# Reading an antibody interface on pig liver fatty acid-binding protein

The starting design is an antibody Fv that sits across a helical segment and the neighbouring strands and loops of pig liver fatty acid-binding protein.

Target: MNFSGKYQVQSQENFEAFMKAVGLPDELIQKGKDIKGTSEIVQNGKHFKLTITTGSKVVQNEFTLGEECEMETLTGEKVKTVVQLEGDNKLVTTFKGIKSVTELNGDIITSTMTLGDIVFKRISKRI

Starting Fv: VH: QVQLVQSGAEVKKPGASVKVSCKAFGYTFSAYYMHWVRQAPGQGLEWVGWIFPEDGETNYAQKFQGRVTMTRDTSISTAYMELSRLRSDDTAVYYCARDFPLSDALGIWGQGTMVTVSS VL: DIQMTQSPSSVSASVGDRVTIACRASESISKYLNWYQQRPGKAPQLLIYAATYLHSGVPSRFSGSGSGTDFTLTINSLQPEDFATYYCQQYYDDSYTFGGGTKLEIK

Co-folded model of the target and the binder:
Amino acid sequence: MNFSGKYQVQSQENFEAFMKAVGLPDELIQKGKDIKGTSEIVQNGKHFKLTITTGSKVVQNEFTLGEECEMETLTGEKVKTVVQLEGDNKLVTTFKGIKSVTELNGDIITSTMTLGDIVFKRISKRI
Amino acid sequence: QVQLVQSGAEVKKPGASVKVSCKAFGYTFSAYYMHWVRQAPGQGLEWVGWIFPEDGETNYAQKFQGRVTMTRDTSISTAYMELSRLRSDDTAVYYCARDFPLSDALGIWGQGTMVTVSS
Amino acid sequence: DIQMTQSPSSVSASVGDRVTIACRASESISKYLNWYQQRPGKAPQLLIYAATYLHSGVPSRFSGSGSGTDFTLTINSLQPEDFATYYCQQYYDDSYTFGGGTKLEIK
């Protein structure tokens, strides 16, 4: 399964509640809540480059499956995590109390982020 | 409503131990780090340590290593801080405070528990 | 441990004034700095995190700036409820060190 491609956000659920719970500042929540962003994934074997564009803000991250990496958040903070591939189509990582699952089926990516009982869901389509 | 409710004031003699409780309401207790911060009368804030309730992992300020123990009971959403071999300079208000995952900022605070150590 | 030095230790000001409070780290902490407000007899409350972002519900007259070792909290047009003690805290490393505090008193 190859995740490479450009993706356009189609829908999202619980953006404000989730982002507030994880500590994203209100300024960034308000700027981002109505923006249908894009992402680009470049996969080469186990190596991934992710570029997430939300309006004028661009966040780039790079990781290798199974290896500890340092990722930059929307507030510019750096965090350490490990991304694993489950099955052939799910990227799974955990950071503090947050579990992130990104699942590719055909041209659709479903991203789910869970913190306690709060579940954020984003659906994006390959363009 | 998210809140933290702490146990009541304690008066202890030097050499004793004290155990302060902090009960969480309105959120998934196990998913967030819980910090403890103290403040001696008329003094500033001093970080004591944190516990991650999911797995019980702890990290203590070096000053308190060997005297502080942080525990939790996830079935009743309660964190505990125990301080042993008390001295008069341990007299302080002890706060629990919950962080946020992306910022380590202490956004939710308990009301504080006064611990007085006197002969 | 990273030491955090606040200055001044106290300041007297009037309603409507602009006040600036400084916090200096003993080594670079990037932007990993929080500001807290503590009113007399109350628990601290988060004001600012990541050096510059206002916590939910914090009035816009508060602002934070700085990175590296030198940080500033600014309060524009002081209100009666702003007379309190202010603390910075670094979260760059696992020591989570607070500054000594700055007491803001009514003149």
């Amino acid at each position: 399964m190859n995740f490479s491609g450009k993706y356009q956000v189609q829908s999202q659920e619980n953006f404000e509640a989730f982002m507030k719970a994880v500590g994203l500042p209100d300024e960034l929540i308000q700027k981002g809540k109505d923006i249908k962003g894009t992402s680009e994934i470049v996969q080469n074997g186990k190596h991934f480059k992710l570029t997430i564009t939300t309006g004028s803000k661009v966040v780039q991250n790079e990781f290798t499956l199974g290896e500890e990496c340092e990722m930059e958040t929307l507030t510019g903070e750096k965090v350490k995590t490990v991304v694993q591939l489950e099955g052939d189509n799910k990227l799974v990582t955990t950071f503090k109390g947050i579990k992130s699952v990104t699942e590719l089926n055909g041209d659709i990516i479903t991203s789910t982020m869970t913190l306690g009982d709060i579940v954020f869901k984003r659906i994006s389509k390959r363009i | 409503q998210v809140q933290l409710v702490q146990s009541g004031a304690e008066v202890k003699k030097p050499g004793a131990s004290v155990k302060v409780s902090c009960k969480a309401f309105g959120y998934t207790f196990s998913a967030y780090y819980m910090h403890w911060v103290r403040q001696a009368p008329g003094q500033g804030l001093e970080w004591v340590g944190w516990i991650f309730p999911e797995d019980g992992e702890t990290n203590y300020a070096q000053k308190f290593q060997g005297r502080v123990t942080m525990t939790r009971d996830t079935s009743i959403s309660t964190a505990y801080m125990e301080l042993s071999r008390l001295r008069s300079d341990d007299t302080a208000v002890y706060y629990c405070a919950r962080d946020f995952p992306l910022s380590d900022a202490l956004g939710i605070w308990g009301q504080g528990t006064m611990v007085t150590v006197s002969s | 441990d990273i030491q955090m030095t606040q200055s001044p230790s106290s300041v007297s000001a009037s309603v409507g004034d602009r006040v600036t409070i400084a916090c200096r780290a003993s080594e670079s902490i990037s932007k990993y700095l929080n500001w807290y407000q503590q009113r007399p007899g109350k628990a601290p409350q988060l004001l600012i995190y990541a050096a510059t972002y206002l916590h939910s519900g914090v009035p816009s007259r508060f602002s934070g700036s700085g990175s590296g070792t030198d940080f500033t909290l600014t309060i524009n047009s002081l209100q009666p409820e702003d007379f309190a003690t202010y603390y910075c805290q670094q979260y760059y490393d696992d020591s989570y060190t607070f500054g000594g505090g700055t007491k803001l008193e009514i003149k």

Every structure and binding verdict here comes from computation, not measurement. Binder residues carry HC (heavy chain) or LC (light chain), and unprefixed residues belong to the target. Numbering is sequential along each chain.

CDR-H3 occupies the middle: HC Pro101 and HC Leu102 rest against target Val22, and HC Asp104 forms a salt bridge with Lys96. CDR-H1 reaches Leu115 through Asp117, while LC tyrosines cover Pro25 and Glu77.

## CDR-H3 between Val22 and Lys96

With HC Asp99Glu + HC Asp104Ser, the Fv is predicted to bind more tightly. HC Asp99 only grazes Lys96, whereas glutamate, a methylene longer, forms a salt bridge. HC Ser104 replaces the old bridge with a hydrogen bond. This arrangement plausibly suits the lysine better, although HC Pro101 loses its backbone bond to Lys96 and its contact with Ile98. Both mutations enter the baseline.

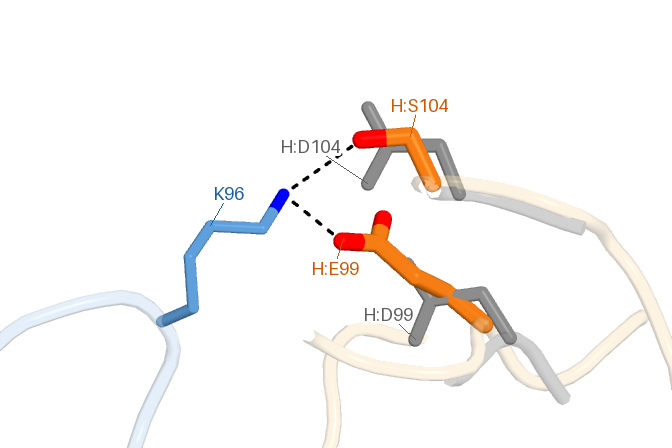
HC Asp99Glu + HC Asp104Ser beside Lys96, with old side chains gray, new ones orange and target residues blue. Each close-up shows one of several predicted models, with close polar atoms joined by dashes; a bond that most other predictions lack is treated as absent in the text.

For HC Ser30Thr + HC Glu99Ser + HC Phe100Arg, modelled binding is far weaker than the baseline's. The complex has no reliable pose, so new contacts cannot be read. Removing the acid beside Lys96 while adding a positive charge nearby is a reasonable suspect.

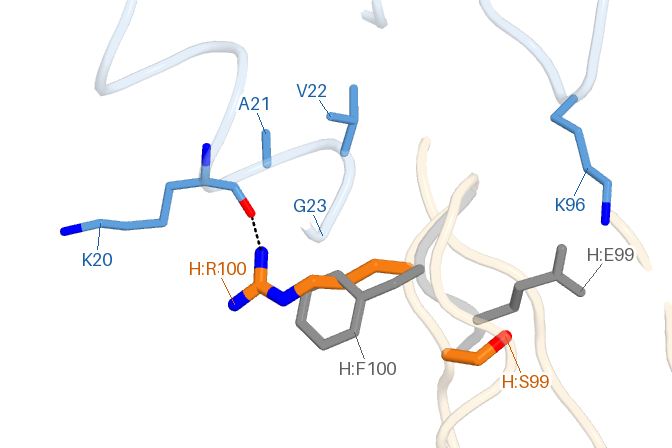
HC Glu99Ser + HC Phe100Arg with target Lys20 through Gly23 and Lys96.

Predicted affinity after just HC Glu99Ser + HC Phe100Arg also turns out far lower, so the drop does not require HC Ser30Thr. Arginine keeps the phenylalanine's contacts with Val22 and Gly23 and adds hydrogen bonds to the Lys20 and Ala21 backbone. However, Lys96 loses both its salt bridge and its bond to HC Ser104, which may outweigh those gains.

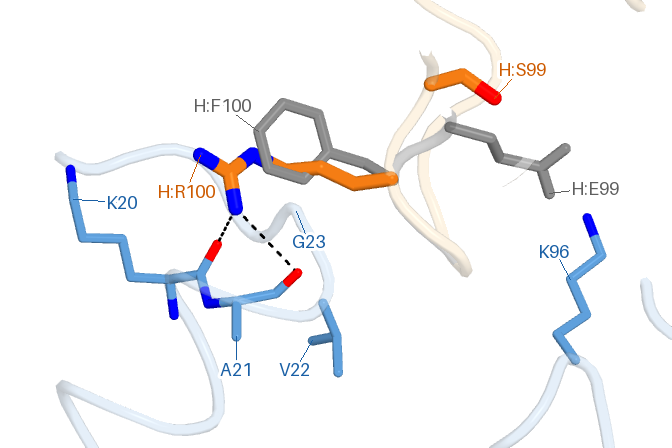
HC Glu99Ser + HC Phe100Arg near Lys20, Ala21, Val22, Gly23 and Lys96.

HC Phe100Gln + HC Ser103Pro + LC Tyr96Trp tightens predicted binding. Glutamine keeps the Gly23 contact but gives up Val22. Where serine merely brushes Glu77, proline lies against Thr75 and Glu77, and its ring may steady the loop. HC Pro101 gains packing on Lys96 and Ile98, and HC Leu102 reaches Phe95. LC position 96 has no lasting target contact either way. All three join the baseline, with their individual shares unresolved.

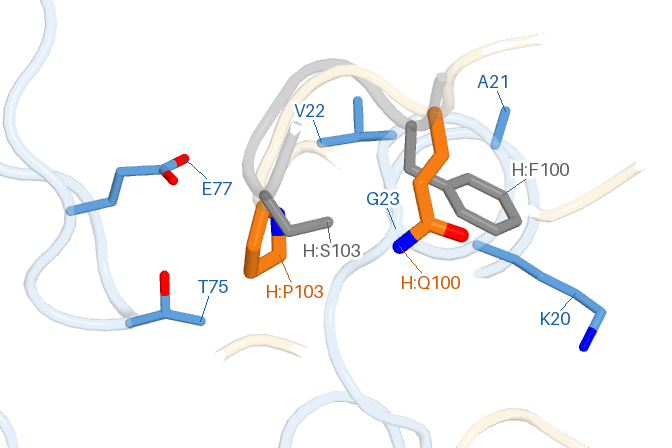
HC Phe100Gln + HC Ser103Pro with Val22, Gly23, Thr75 and Glu77.

## CDR-H1 and the middle of CDR-H3

The HC Ala31Asn + HC Gln100Thr variant has much weaker computed binding. Asparagine turns a glancing contact into hydrogen bonds to the Gly97 and Gly116 backbone, but threonine hardly reaches Gly23. HC Pro101 also slips off Lys96 and Ile98, and HC Thr28 loses its bond to the Asp117 backbone. A beta-branched residue may distort CDR-H3 more than new bonds at the edge can repay.

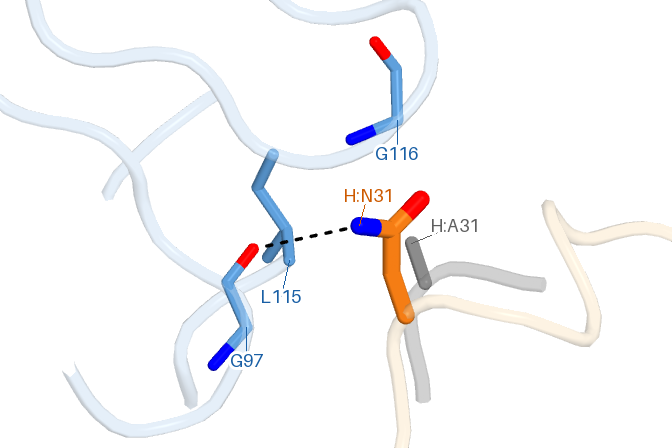
HC Ala31Asn beside Gly97, Leu115 and Gly116.

Expected affinity following HC Gln100Phe + HC Pro103Ala + LC Asp94Glu is lower. Phenylalanine recovers Val22, while alanine trades the proline's Thr75 and Glu77 contacts for Gly23 and a backbone bond to Val22. HC Leu102 loses Thr73, and LC position 94 stays off the target. This supports keeping HC Gln100 and HC Pro103 together, without isolating either.

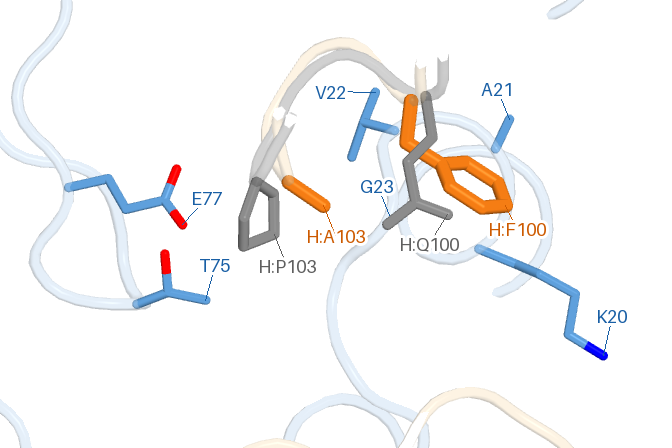
HC Gln100Phe + HC Pro103Ala among Val22, Gly23, Thr75 and Glu77.

## The Glu77 strand and the rim

With HC Ser30Thr + LC Tyr32Lys + LC Asp93Thr, the Fv is predicted to bind more loosely. Of these positions, only LC 32 contacts the target. Its tyrosine lies on Glu77 and bonds to the Lys78 backbone; lysine instead makes a salt bridge to Glu77 and bonds to the Gly76 backbone. CDR-H3 loses packing on Phe95 and Ile98. A flexible charge seems a poor substitute for the ring.

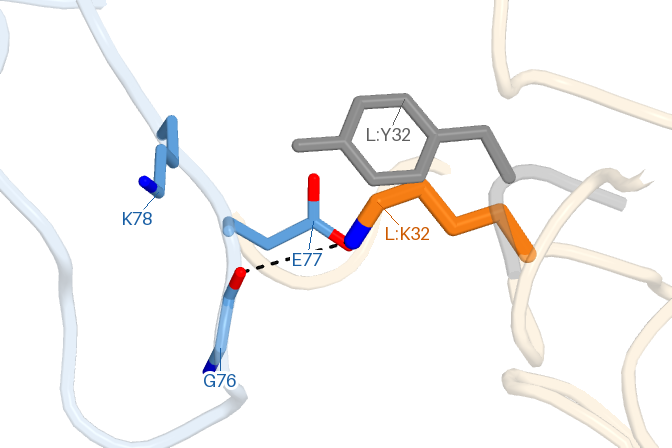
LC Tyr32Lys against Gly76, Glu77 and Lys78.

For HC Thr28Asn + LC Tyr91Ile, computed binding is far weaker. Asparagine still contacts Gly116 and bonds to Asp117, but no longer to its backbone. Isoleucine supplies neither the tyrosine's packing nor its hydrogen bond to Glu77, which now bonds to HC Ser104. CDR-H3 also sheds contacts with Thr75, Phe95 and Lys96, so the tyrosine may help support that loop.

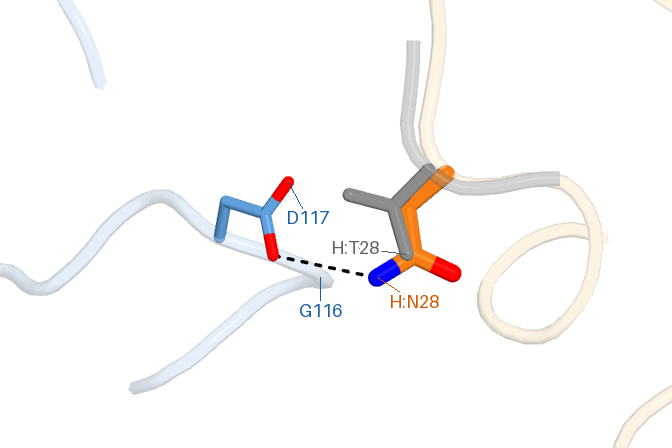
HC Thr28Asn next to Gly116 and Asp117.

Predicted affinity after HC Tyr33Trp + LC Ser56Tyr is about unchanged, and the baseline stays. Tryptophan lies against Lys96 as tyrosine does, suggesting either ring can serve. The LC Ser56 hydrogen bond to Asp26 disappears. So does the LC Tyr91 bond to Glu77, perhaps offset by new bonds from HC Ser104.

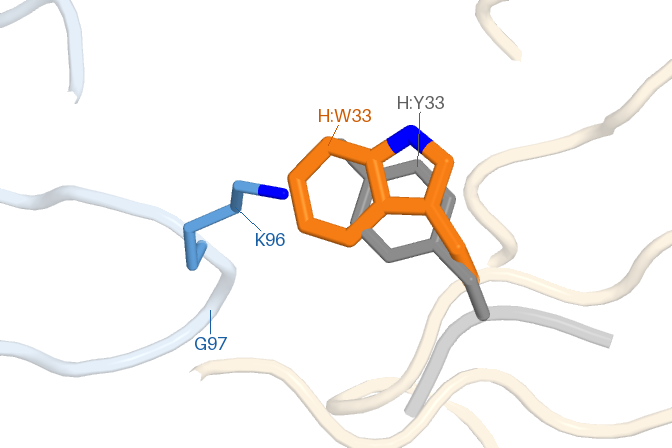
HC Tyr33Trp beside Lys96 and Gly97.

LC Ser30Asp + LC Asp93Thr makes modelled binding slightly tighter. Neither position holds a target contact before or after, so the contacts do not explain this small gain. Both mutations are carried forward.

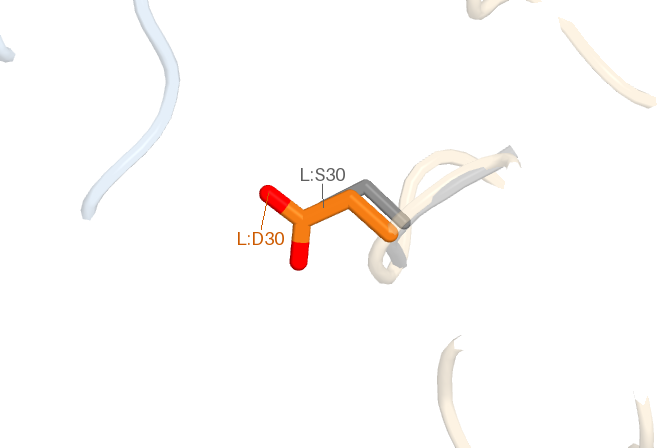
LC Ser30Asp, with no target residue close enough to draw.

## Where CDR-H3 meets the LC tyrosines

The HC Pro103Lys + HC Ser104Tyr + LC Tyr49His variant has far weaker predicted binding and no dependable pose. In the baseline, these positions respectively cover Thr75 and Glu77, bond to Lys96, and hold Gly23 and Pro25. Two bulky replacements may crowd CDR-H3, and histidine may fall short of the Gly23 backbone that tyrosine bonds to.

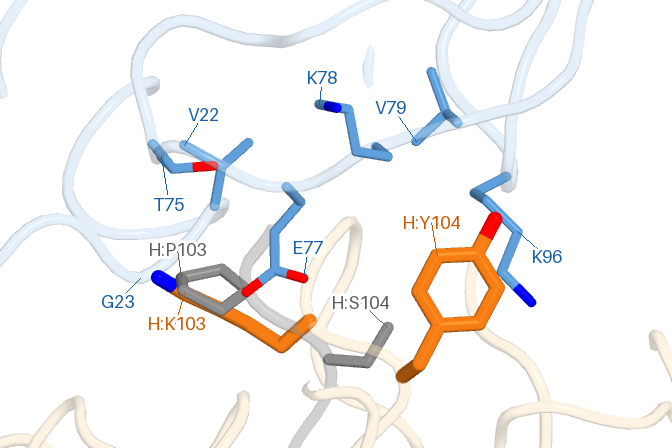
HC Pro103Lys + HC Ser104Tyr with Val22, Gly23, Thr75, Glu77 and Lys96.

Computed affinity following LC Tyr53Asn + LC Tyr91Gln falls sharply, again without a trustworthy pose. LC Tyr53 normally spreads across Pro25, Glu27, Leu28 and Thr75, while LC Tyr91 holds Glu77. Small amides can form hydrogen bonds, but probably cannot replace that aromatic surface.

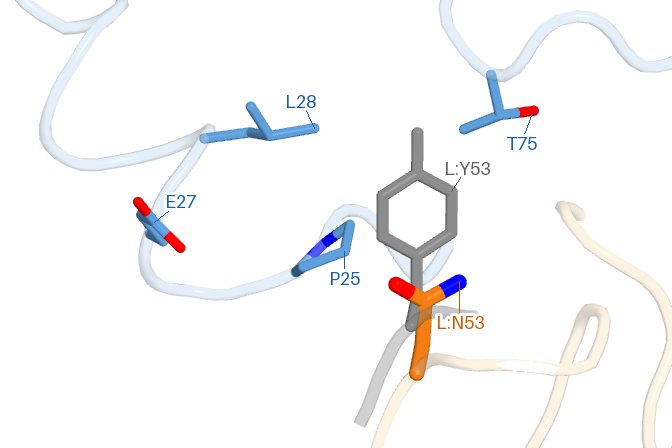
LC Tyr53Asn with Pro25, Glu27, Leu28 and Thr75.

## CDR-H1 and the base of CDR-H3

With HC Ser30Thr + LC Thr93Ser, the Fv is expected to bind much like the baseline, which is retained. Neither position engages the target. Elsewhere, HC Ala31 gains Leu115 and HC Leu102 gains Lys96, while packing on Gly23 and the HC Glu99 salt bridge drop out. That bridge alone therefore seems not to decide the outcome.

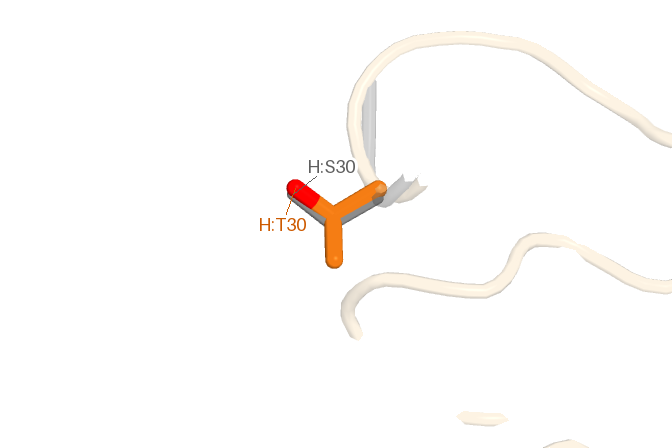
HC Ser30Thr, with no target residue near enough to show.

For HC Ala31His + HC Glu99Tyr, modelled binding is far weaker, and the Fv cannot be placed reliably. Histidine adds bulk where alanine just skims Gly97 and Leu115, and tyrosine puts a large neutral ring in place of the acid beside Lys96. Either could disrupt the fit.

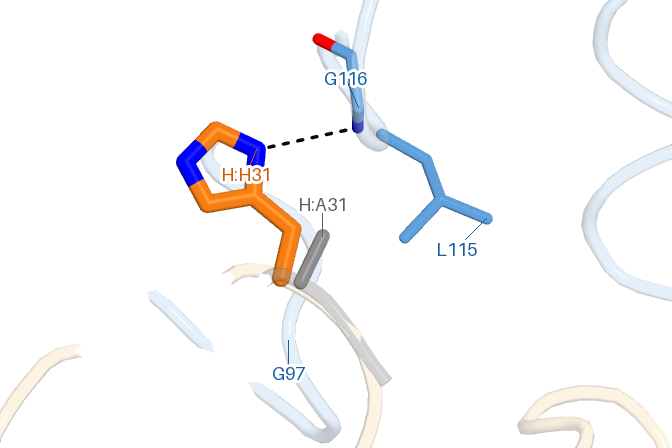
HC Ala31His near Gly97, Leu115 and Gly116.

Predicted affinity after HC Glu99Gly + HC Gln100Tyr + HC Pro103Ser is much lower. Glycine abandons Lys96, tyrosine adds Val22, and serine exchanges the proline's packing for a backbone hydrogen bond to Glu77. HC Thr28 also releases Gly116 and Asp117. Adding glycine while removing proline may leave the loop too flexible.

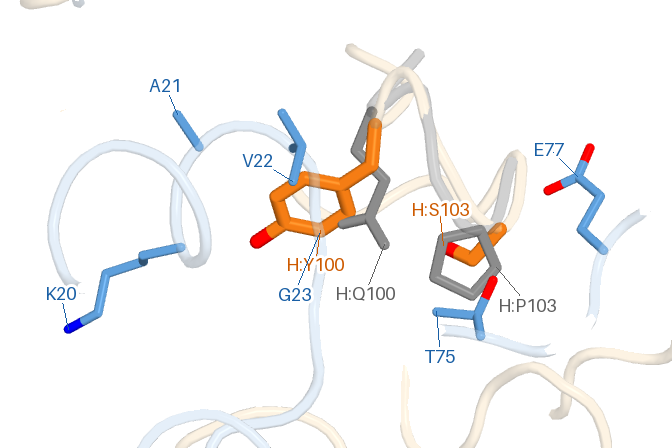
HC Gln100Tyr + HC Pro103Ser with Val22, Gly23, Thr75 and Glu77.

## The whole interface

The best design is HC Asp99Glu + HC Phe100Gln + HC Ser103Pro + HC Asp104Ser + LC Ser30Asp + LC Asp93Thr + LC Tyr96Trp. Its interface is modelled confidently, and its predicted binding is far stronger than the starting design's.

Final Fv: VH: QVQLVQSGAEVKKPGASVKVSCKAFGYTFSAYYMHWVRQAPGQGLEWVGWIFPEDGETNYAQKFQGRVTMTRDTSISTAYMELSRLRSDDTAVYYCAREQPLPSALGIWGQGTMVTVSS VL: DIQMTQSPSSVSASVGDRVTIACRASESIDKYLNWYQQRPGKAPQLLIYAATYLHSGVPSRFSGSGSGTDFTLTINSLQPEDFATYYCQQYYTDSWTFGGGTKLEIK

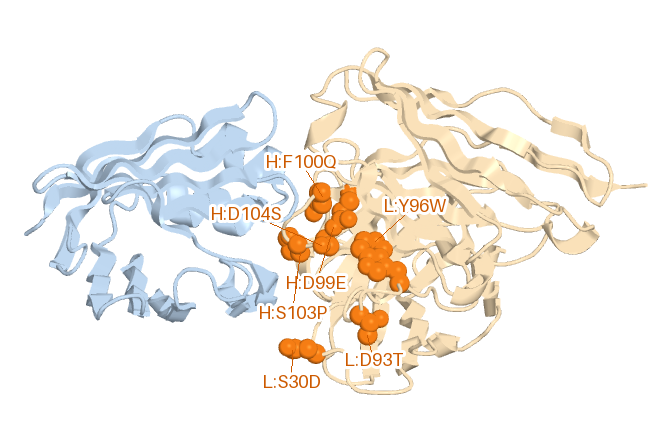
The final complex, with the target pale blue, the binder pale orange and side chains that differ from the start as orange spheres.

The predictions favor a compact, nonpolar CDR-H3 tip: HC Pro101 and HC Leu102 on the patch formed by Val22, Phe95, Ile98 and Leu115, flanked by HC Gln100 on Gly23 and HC Pro103 on Thr75 and Glu77. Around Lys96, they favor glutamate at HC 99, a small hydrogen-bonding residue at HC 104 and an aromatic ring at HC 33. They also favor keeping tyrosines at LC 32, 49, 53 and 91, with threonine at HC 28 and alanine at HC 31.

They disfavor replacing HC Glu99 with a neutral residue, crowding HC 31, 103 or 104, and trading packed rings for extra polar contacts. Since every variant combines mutations, these preferences are firmer for the combinations than for any single residue.